Biochemist: The target is the molecular chaperone Hsp90 from Veillonellaceae, possibly just one domain: MTKEELVQVVKDMIAAPSCYGALKELGAEWLNAVGTEKEVAVFKKLLAEVEGDIMPVDGVIAFAGSSAGISLFGEEKAKALLAHAEEIKAAGAVYCDCPACSAGIKLLENKGVILG

The starting design is a 93-residue minibinder: QSIAEMKARVERMMARELRRMLRWIRRNMRRGMSRRRVLRRLDRTALRLAKILAEVRKRRKSEEVDVILLFNALRFIHQSKREIDRTERELNQ

Modelled complex:
Amino acid sequence: MTKEELVQVVKDMIAAPSCYGALKELGAEWLNAVGTEKEVAVFKKLLAEVEGDIMPVDGVIAFAGSSAGISLFGEEKAKALLAHAEEIKAAGAVYCDCPACSAGIKLLENKGVILG
Amino acid sequence: QSIAEMKARVERMMARELRRMLRWIRRNMRRGMSRRRVLRRLDRTALRLAKILAEVRKRRKSEEVDVILLFNALRFIHQSKREIDRTERELNQ
Repeated sequence: MTKEELVQVVKDMIAAPSCYGALKELGAEWLNAVGTEKEVAVFKKLLAEVEGDIMPVDGVIAFAGSSAGISLFGEEKAKALLAHAEEIKAAGAVYCDCPACSAGIKLLENKGVILG
Repeated sequence: QSIAEMKARVERMMARELRRMLRWIRRNMRRGMSRRRVLRRLDRTALRLAKILAEVRKRRKSEEVDVILLFNALRFIHQSKREIDRTERELNQ
């Protein structure tokens, strides 16, 4: 993966409507830091936020089946969420398949483009 | 209130609750509280927060709102579990 492609991954991640606000802000900060002396330092902060924000599919399964998940969404919607998470896990997913998580995973897998 | 304003309010509340939970986790594990007891407290807190988020959901039902609320709840739980793991590793060093 080229550096230019990695920059596009970050752009896609922060453009996702469900991207957490702090992740969006750090992504934008890094995009402004590319080519400057702060690039690597800001990238490390971005990676730490991404690691905290990408969501293991097992976490989604546990939440959807929990009292908390049912309380938030009601039984019908919580059951639908659980079924989706189990389906993608059966298909081999380790993390949630949302656009923000998909982009975050690509970023983590290709961090060597910036960090070496 | 717009969806963007609701998202920001939810994120501020959840960030405050997360900071409180992380301090509680570190403090109590360092004092010898078991992982099982810490996880029980996390479960009760997650349920309390889910009920608050459910009230937000009632005011505007949409897929976008559902996604915002879902990921805020998931992030709270995930970050709390990461802190439990991190604190446990520190105590074993």

How does it sit?

Structural biologist: Its third helix lies across the target's Met55, Val60 and Phe63 and reaches Glu49 and Asp53. Its second helix meets the target's Ser67 to Phe73, and its first touches the stretch around Tyr20. All structures and binding effects here are predictions and may be mistaken.

Biochemist: The binder's Arg57 packs against the target's Phe73 and hydrogen-bonds to its backbone. Should glutamate in its place be avoided?

Structural biologist: Not necessarily; the prediction is neutral. Glu57 forms a salt bridge with the target's Lys77, perhaps offsetting the lost contacts. The starting design remains the incumbent.

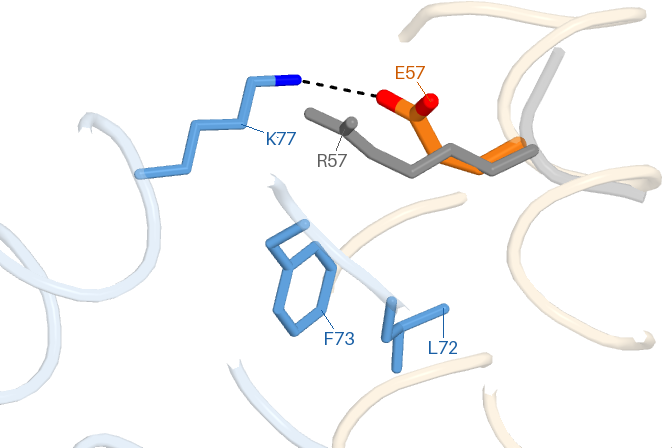
Glutamate in place of Arg57 near Phe73 and Lys77, with the old side chain gray, the new orange and target residues blue. Each close-up shows one of several predicted models, with close polar atoms joined by dashes; the discussion ignores those that don't recur across predictions.

Biochemist: Glu11 touches the target's Tyr20 and hydrogen-bonds to the Gly21 backbone. True or false: arginine in its place would outperform the incumbent.

Structural biologist: False, it is predicted to underperform. Arg11 bonds to the target's Cys19 backbone, while the binder's Lys7 loses that bond. Another positive charge near the target's Lys24 may also be unwelcome.

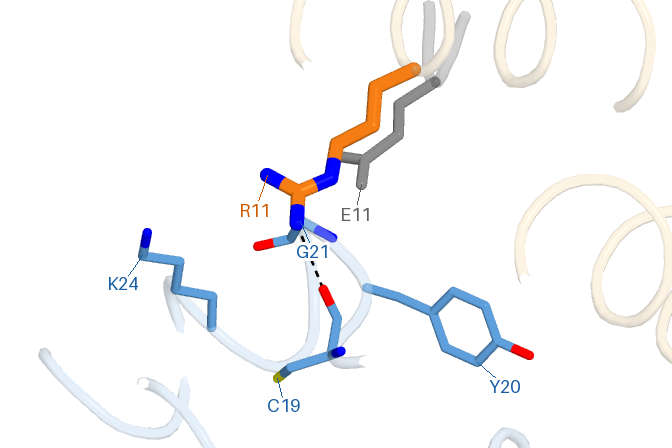
Arginine in place of Glu11, with Cys19, Tyr20, Gly21 and Lys24.

Biochemist: Back to Arg57, against the target's Phe73. Is a mutant with isoleucine there better or worse?

Structural biologist: Neither; predicted binding is about the same. Ile57 packs against the target's Leu72 and Phe73, so arginine's hydrogen bond seems dispensable.

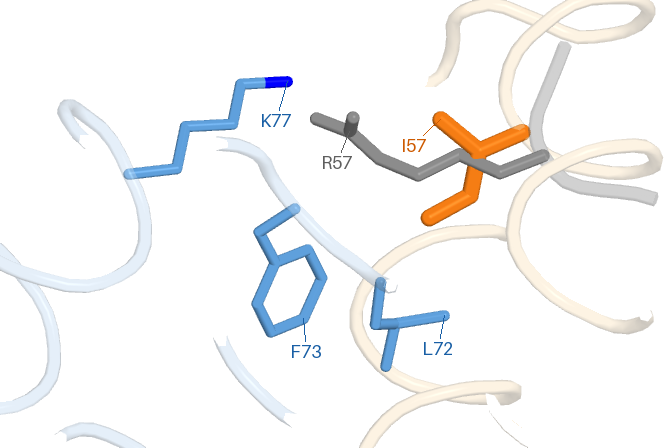
Isoleucine in place of Arg57, with Leu72, Phe73 and Lys77.

Biochemist: Ala50 rests on the target's Ala68. Does tyrosine in its place hold the target more firmly?

Structural biologist: No, far less firmly in the model. The ring reaches the target's Phe63, but the binder's Leu47, Leu69 and Ile77 lose contacts with Ser67, Leu72 and Phe63, respectively. Its bulk probably wedges the helices apart.

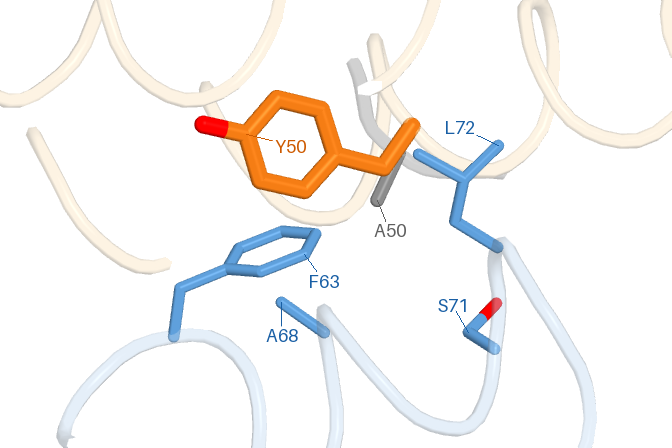
Tyrosine in place of Ala50, with Phe63, Ala68, Ser71 and Leu72.

Biochemist: Asp66 touches the target's Phe73 and forms a salt bridge with Lys77. Is glutamate in its place favourable?

Structural biologist: It is predicted to be neither favourable nor harmful. Glu66 keeps both interactions, so the longer acid apparently does the same job.

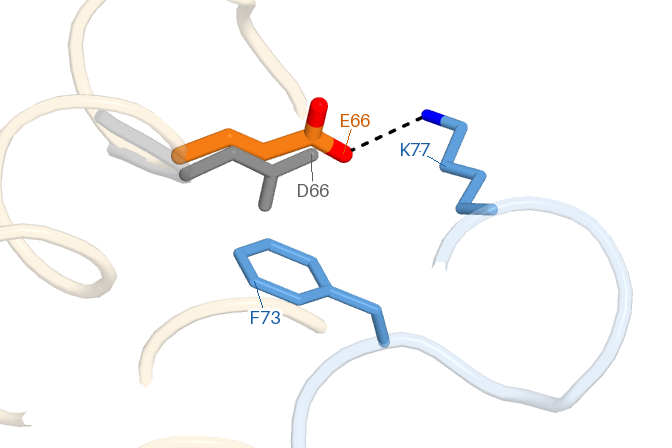
Glutamate in place of Asp66, with Phe73 and Lys77.

Biochemist: Asn72 only grazes the target's Tyr20. Should alanine in its place be avoided?

Structural biologist: Not necessarily; it is computed to be neutral. Ala72 makes no lasting contact, and there was probably little to lose.

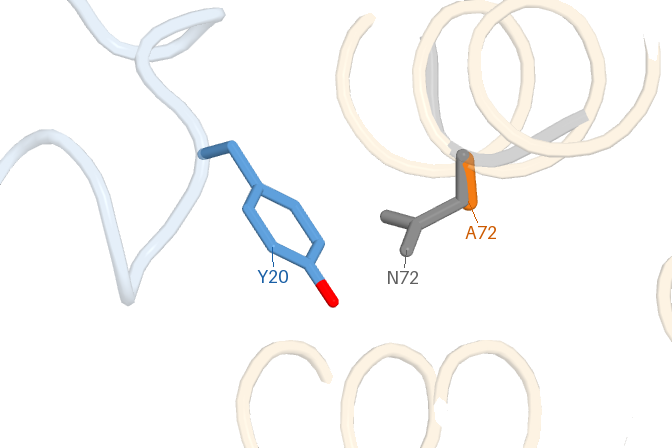
Alanine in place of Asn72, with Tyr20.

Biochemist: Ala15 also just brushes the target's Tyr20. True or false: leucine in its place would beat the incumbent.

Structural biologist: False, the prediction is a tie. Leu15 finds no stable partner, so its extra hydrophobic surface seems to go unused.

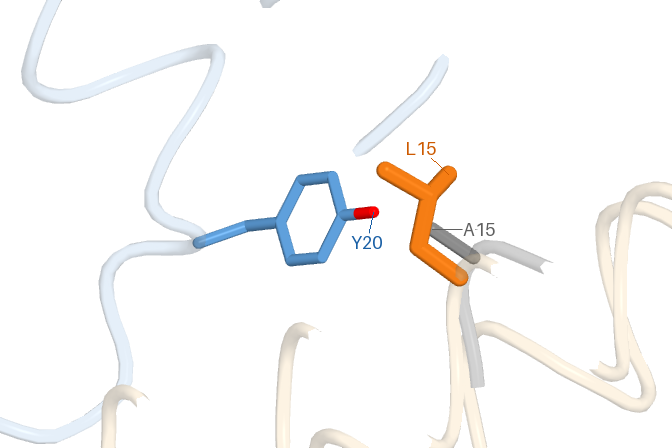
Leucine in place of Ala15, with Tyr20.

Biochemist: Leu70 packs against the target's Phe63, Phe73 and Leu81. Arg75 stacks on and hydrogen-bonds to Tyr20, and forms salt bridges with Glu49 and Asp53. Is phenylalanine in place of Leu70, with aspartate in place of Arg75, better or worse?

Structural biologist: Worse; predicted binding drops. Phe70 keeps its neighbours and adds the target's Val60, but Asp75 loses the polar bonds and puts negative charge beside the target's Asp53. I suspect that reversal, though the mutations aren't separated.

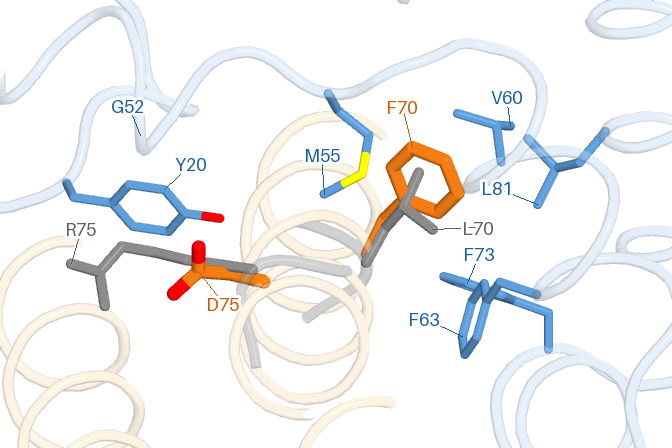
Phenylalanine in place of Leu70 and aspartate in place of Arg75, with Tyr20, Phe63 and Phe73.

Biochemist: Ala73 touches the target's Phe63, and Gln79 hydrogen-bonds to the Gly52 backbone. Do methionine in place of Ala73 and arginine in place of Gln79 tighten the hold?

Structural biologist: No, the modelled hold is just as firm. Met73 still meets Phe63, and Arg79 adds salt bridges to the target's Glu49 and Asp53. The contacts don't explain why that brings no gain.

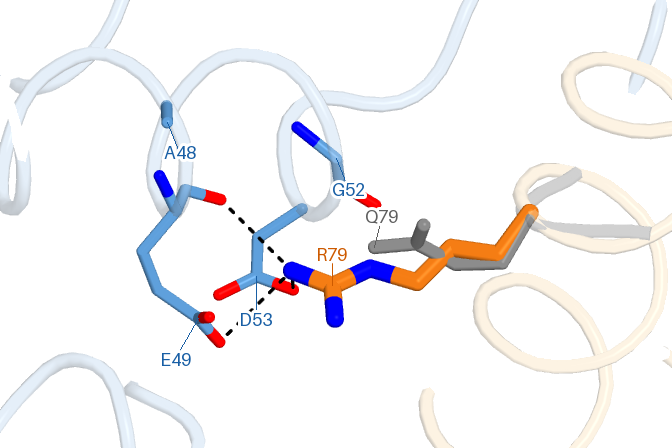
Arginine in place of Gln79, with Glu49, Gly52 and Asp53.

Biochemist: His78 lies against the target's Met55 and Pro56. Is arginine in its place favourable?

Structural biologist: Yes, favourable by prediction, and this mutant becomes the incumbent. Arg78 keeps that packing and hydrogen-bonds to the backbone of the target's Glu51 and Gly52. Its long stem probably supplies the hydrophobic contact while its charged tip reaches carbonyl oxygens in an acidic region.

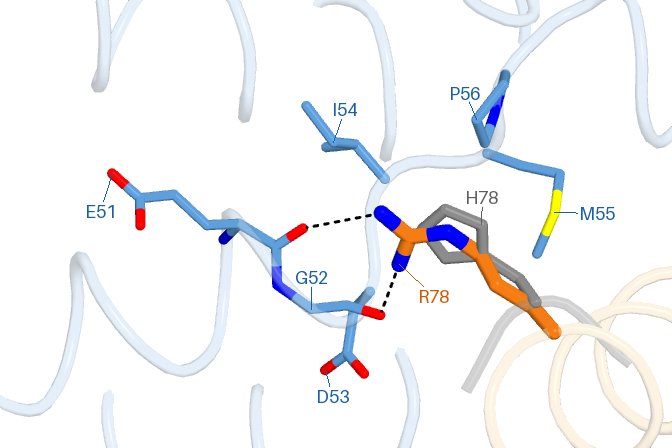
Arginine in place of His78, with Glu51, Gly52, Met55 and Pro56.

Biochemist: Glu64 touches the target's Pro17, and Val67 its Ser18. Should aspartate in place of Glu64, with leucine in place of Val67, be avoided?

Structural biologist: No, the pair boosts predicted binding and is carried forward. Asp64 stays on Pro17, while Leu67 reaches the target's Cys98. The binder's Ile68 picks up Ser18 and its Leu70 picks up Met55, though other contacts disappear. The helix may seat better, but neither mutation can be credited alone.

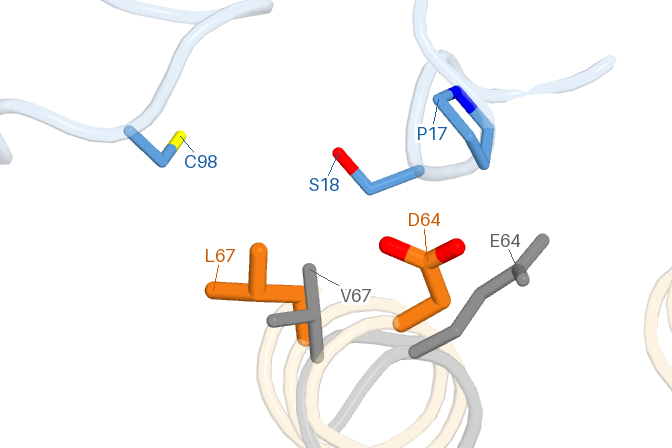
Aspartate in place of Glu64 and leucine in place of Val67, with Pro17, Ser18 and Cys98.

Biochemist: Glu83 has no consistent contact with the target. True or false: phenylalanine in its place would outperform the new incumbent.

Structural biologist: False, they are expected to tie. Phe83 also seems out of reach of the target.

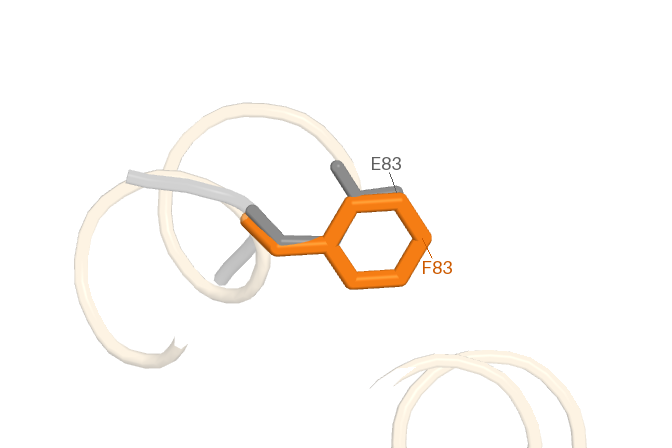
Phenylalanine in place of Glu83, with no target residue close enough to draw.

Biochemist: Ala54 packs against the target's Leu72. Is serine in its place better or worse?

Structural biologist: Neither, according to the model. Ser54 keeps that contact and hydrogen-bonds to the target's Ser71 backbone, which may merely repay the cost of taking a hydroxyl out of water.

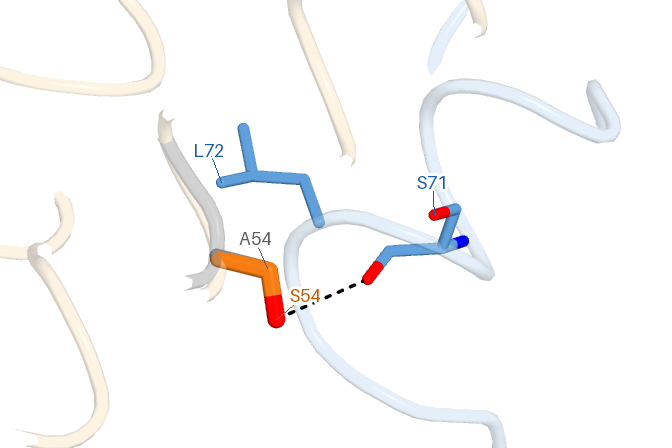
Serine in place of Ala54, with Ser71 and Leu72.

Biochemist: Arg75 engages the target's Tyr20, Glu49 and Asp53. In the incumbent, Arg78 touches Pro56 and bonds to the Glu51 and Ile54 backbone. Do asparagine in place of Arg75 and tyrosine in place of Arg78 grip more firmly?

Structural biologist: No, less firmly, as computed. Asn75 still touches Tyr20 and Tyr78 still touches Pro56, but the arginines' hydrogen bonds and salt bridges vanish. That loss is the likely cause, though I can't apportion it.

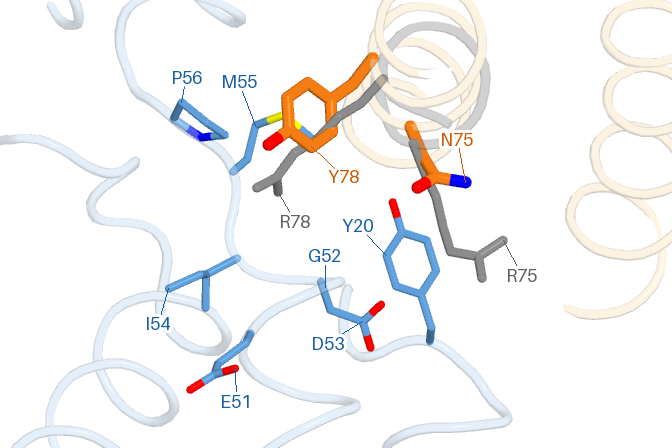
Asparagine in place of Arg75 and tyrosine in place of Arg78, with Tyr20, Glu51, Asp53 and Pro56.

Biochemist: Gln79 now hardly reaches the target's Gly52. Is histidine in its place favourable?

Structural biologist: The prediction is neutral. His79 hydrogen-bonds to the Gly52 backbone, but as with arginine here, extra polar contact seems to buy little.

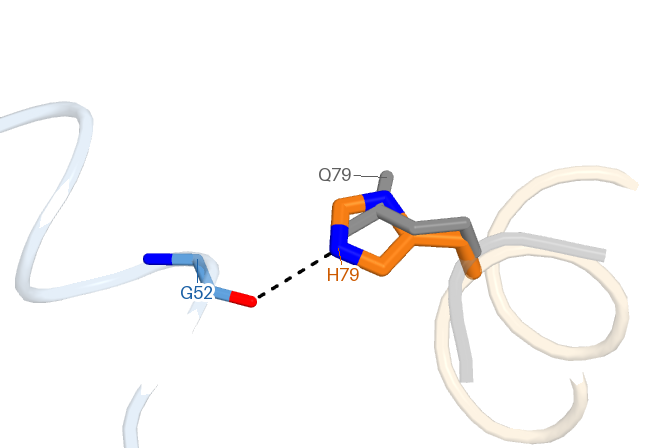
Histidine in place of Gln79, with Gly52.

Biochemist: Leu67 touches the target's Cys98, and Phe71 its Tyr20, Asp53 and Met55. Should tyrosine in place of Leu67, with tryptophan in place of Phe71, be avoided?

Structural biologist: Not necessarily; predicted binding holds level. Tyr67 stays on Cys98, while Trp71 extends to the target's Ser18, Cys19, Leu23 and Ala100 and bonds to the Asp53 backbone. The binder's Arg75 loses its bridge to Glu49, so gains and losses may cancel.

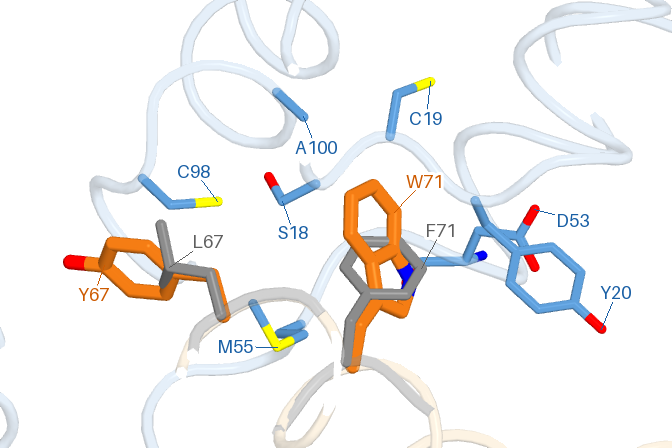
Tyrosine in place of Leu67 and tryptophan in place of Phe71, with Tyr20, Asp53, Met55 and Cys98.

Biochemist: Lys7 hydrogen-bonds to the backbone of the target's Pro17 and Cys19, and Ala50 rests on Ala68. True or false: leucine in place of each would beat the incumbent.

Structural biologist: False, it is predicted to fall far short. Leu7 loses its hold. Leu50 reaches the target's Phe63 and Leu72, while the binder's Leu47, Leu53 and Leu70 each lose contact with a partner. Crowding would fit the tyrosine result at position 50, but losing Lys7 may contribute.

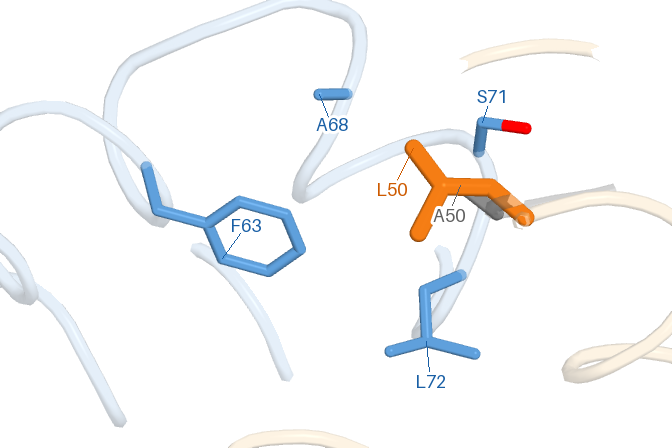
Leucine in place of Ala50, with Phe63, Ala68, Ser71 and Leu72.

Biochemist: Asp66 still touches the target's Phe73 and pairs with Lys77. Is phenylalanine in its place better or worse?

Structural biologist: Much worse; predicted binding drops sharply. Phe66 packs against both but cannot form the salt bridge. Since glutamate is tolerated, the negative charge probably matters, though the ring's bulk may also hurt.

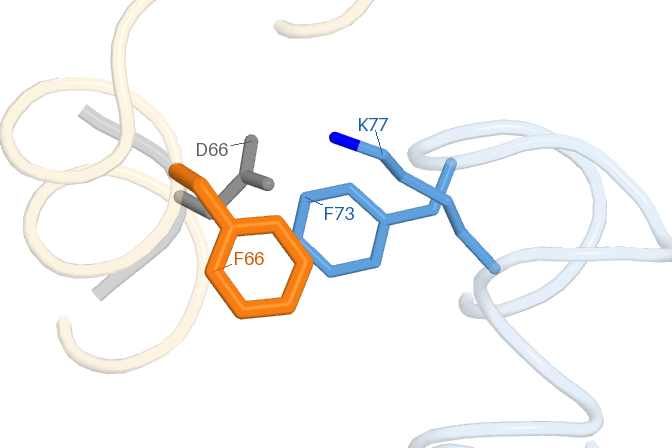
Phenylalanine in place of Asp66, with Phe73 and Lys77.

Biochemist: Which design comes out best overall?

Structural biologist: The one with arginine in place of His78, aspartate in place of Glu64 and leucine in place of Val67. It is predicted to bind better than the start, with a confidently modelled interface: QSIAEMKARVERMMARELRRMLRWIRRNMRRGMSRRRVLRRLDRTALRLAKILAEVRKRRKSEDVDLILLFNALRFIRQSKREIDRTERELNQ

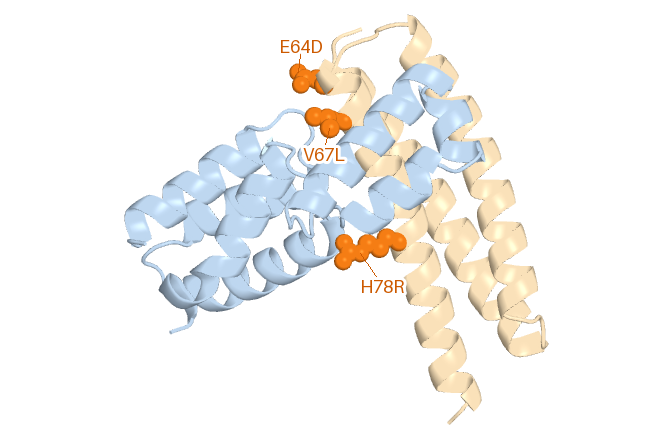
The final complex, with the target pale blue, the binder pale orange and the changed side chains as orange spheres.

Biochemist: What does this target want from a binder?

Structural biologist: The predictions favour a hydrophobic centre, with the binder's Leu70, Phe71, Leu74 and Ile77 covering the target's surface around Met55 and Phe63, and Asp64 and Leu67 together alongside. Around it they favour matched charges: arginines at binder positions 75 and 78 for the target's acidic stretch from Glu49, and an acid at 66 for its Lys77. Binder position 50 does best small, and Glu11 and probably Lys7 are worth keeping. Positions 15, 57, 72, 79 and 83 look tolerant.

They disfavour bulk at 50, arginine at 11, an aromatic ring replacing the acid at 66 and, less certainly, giving up Arg75. Extra contacts alone do not reliably improve predicted binding.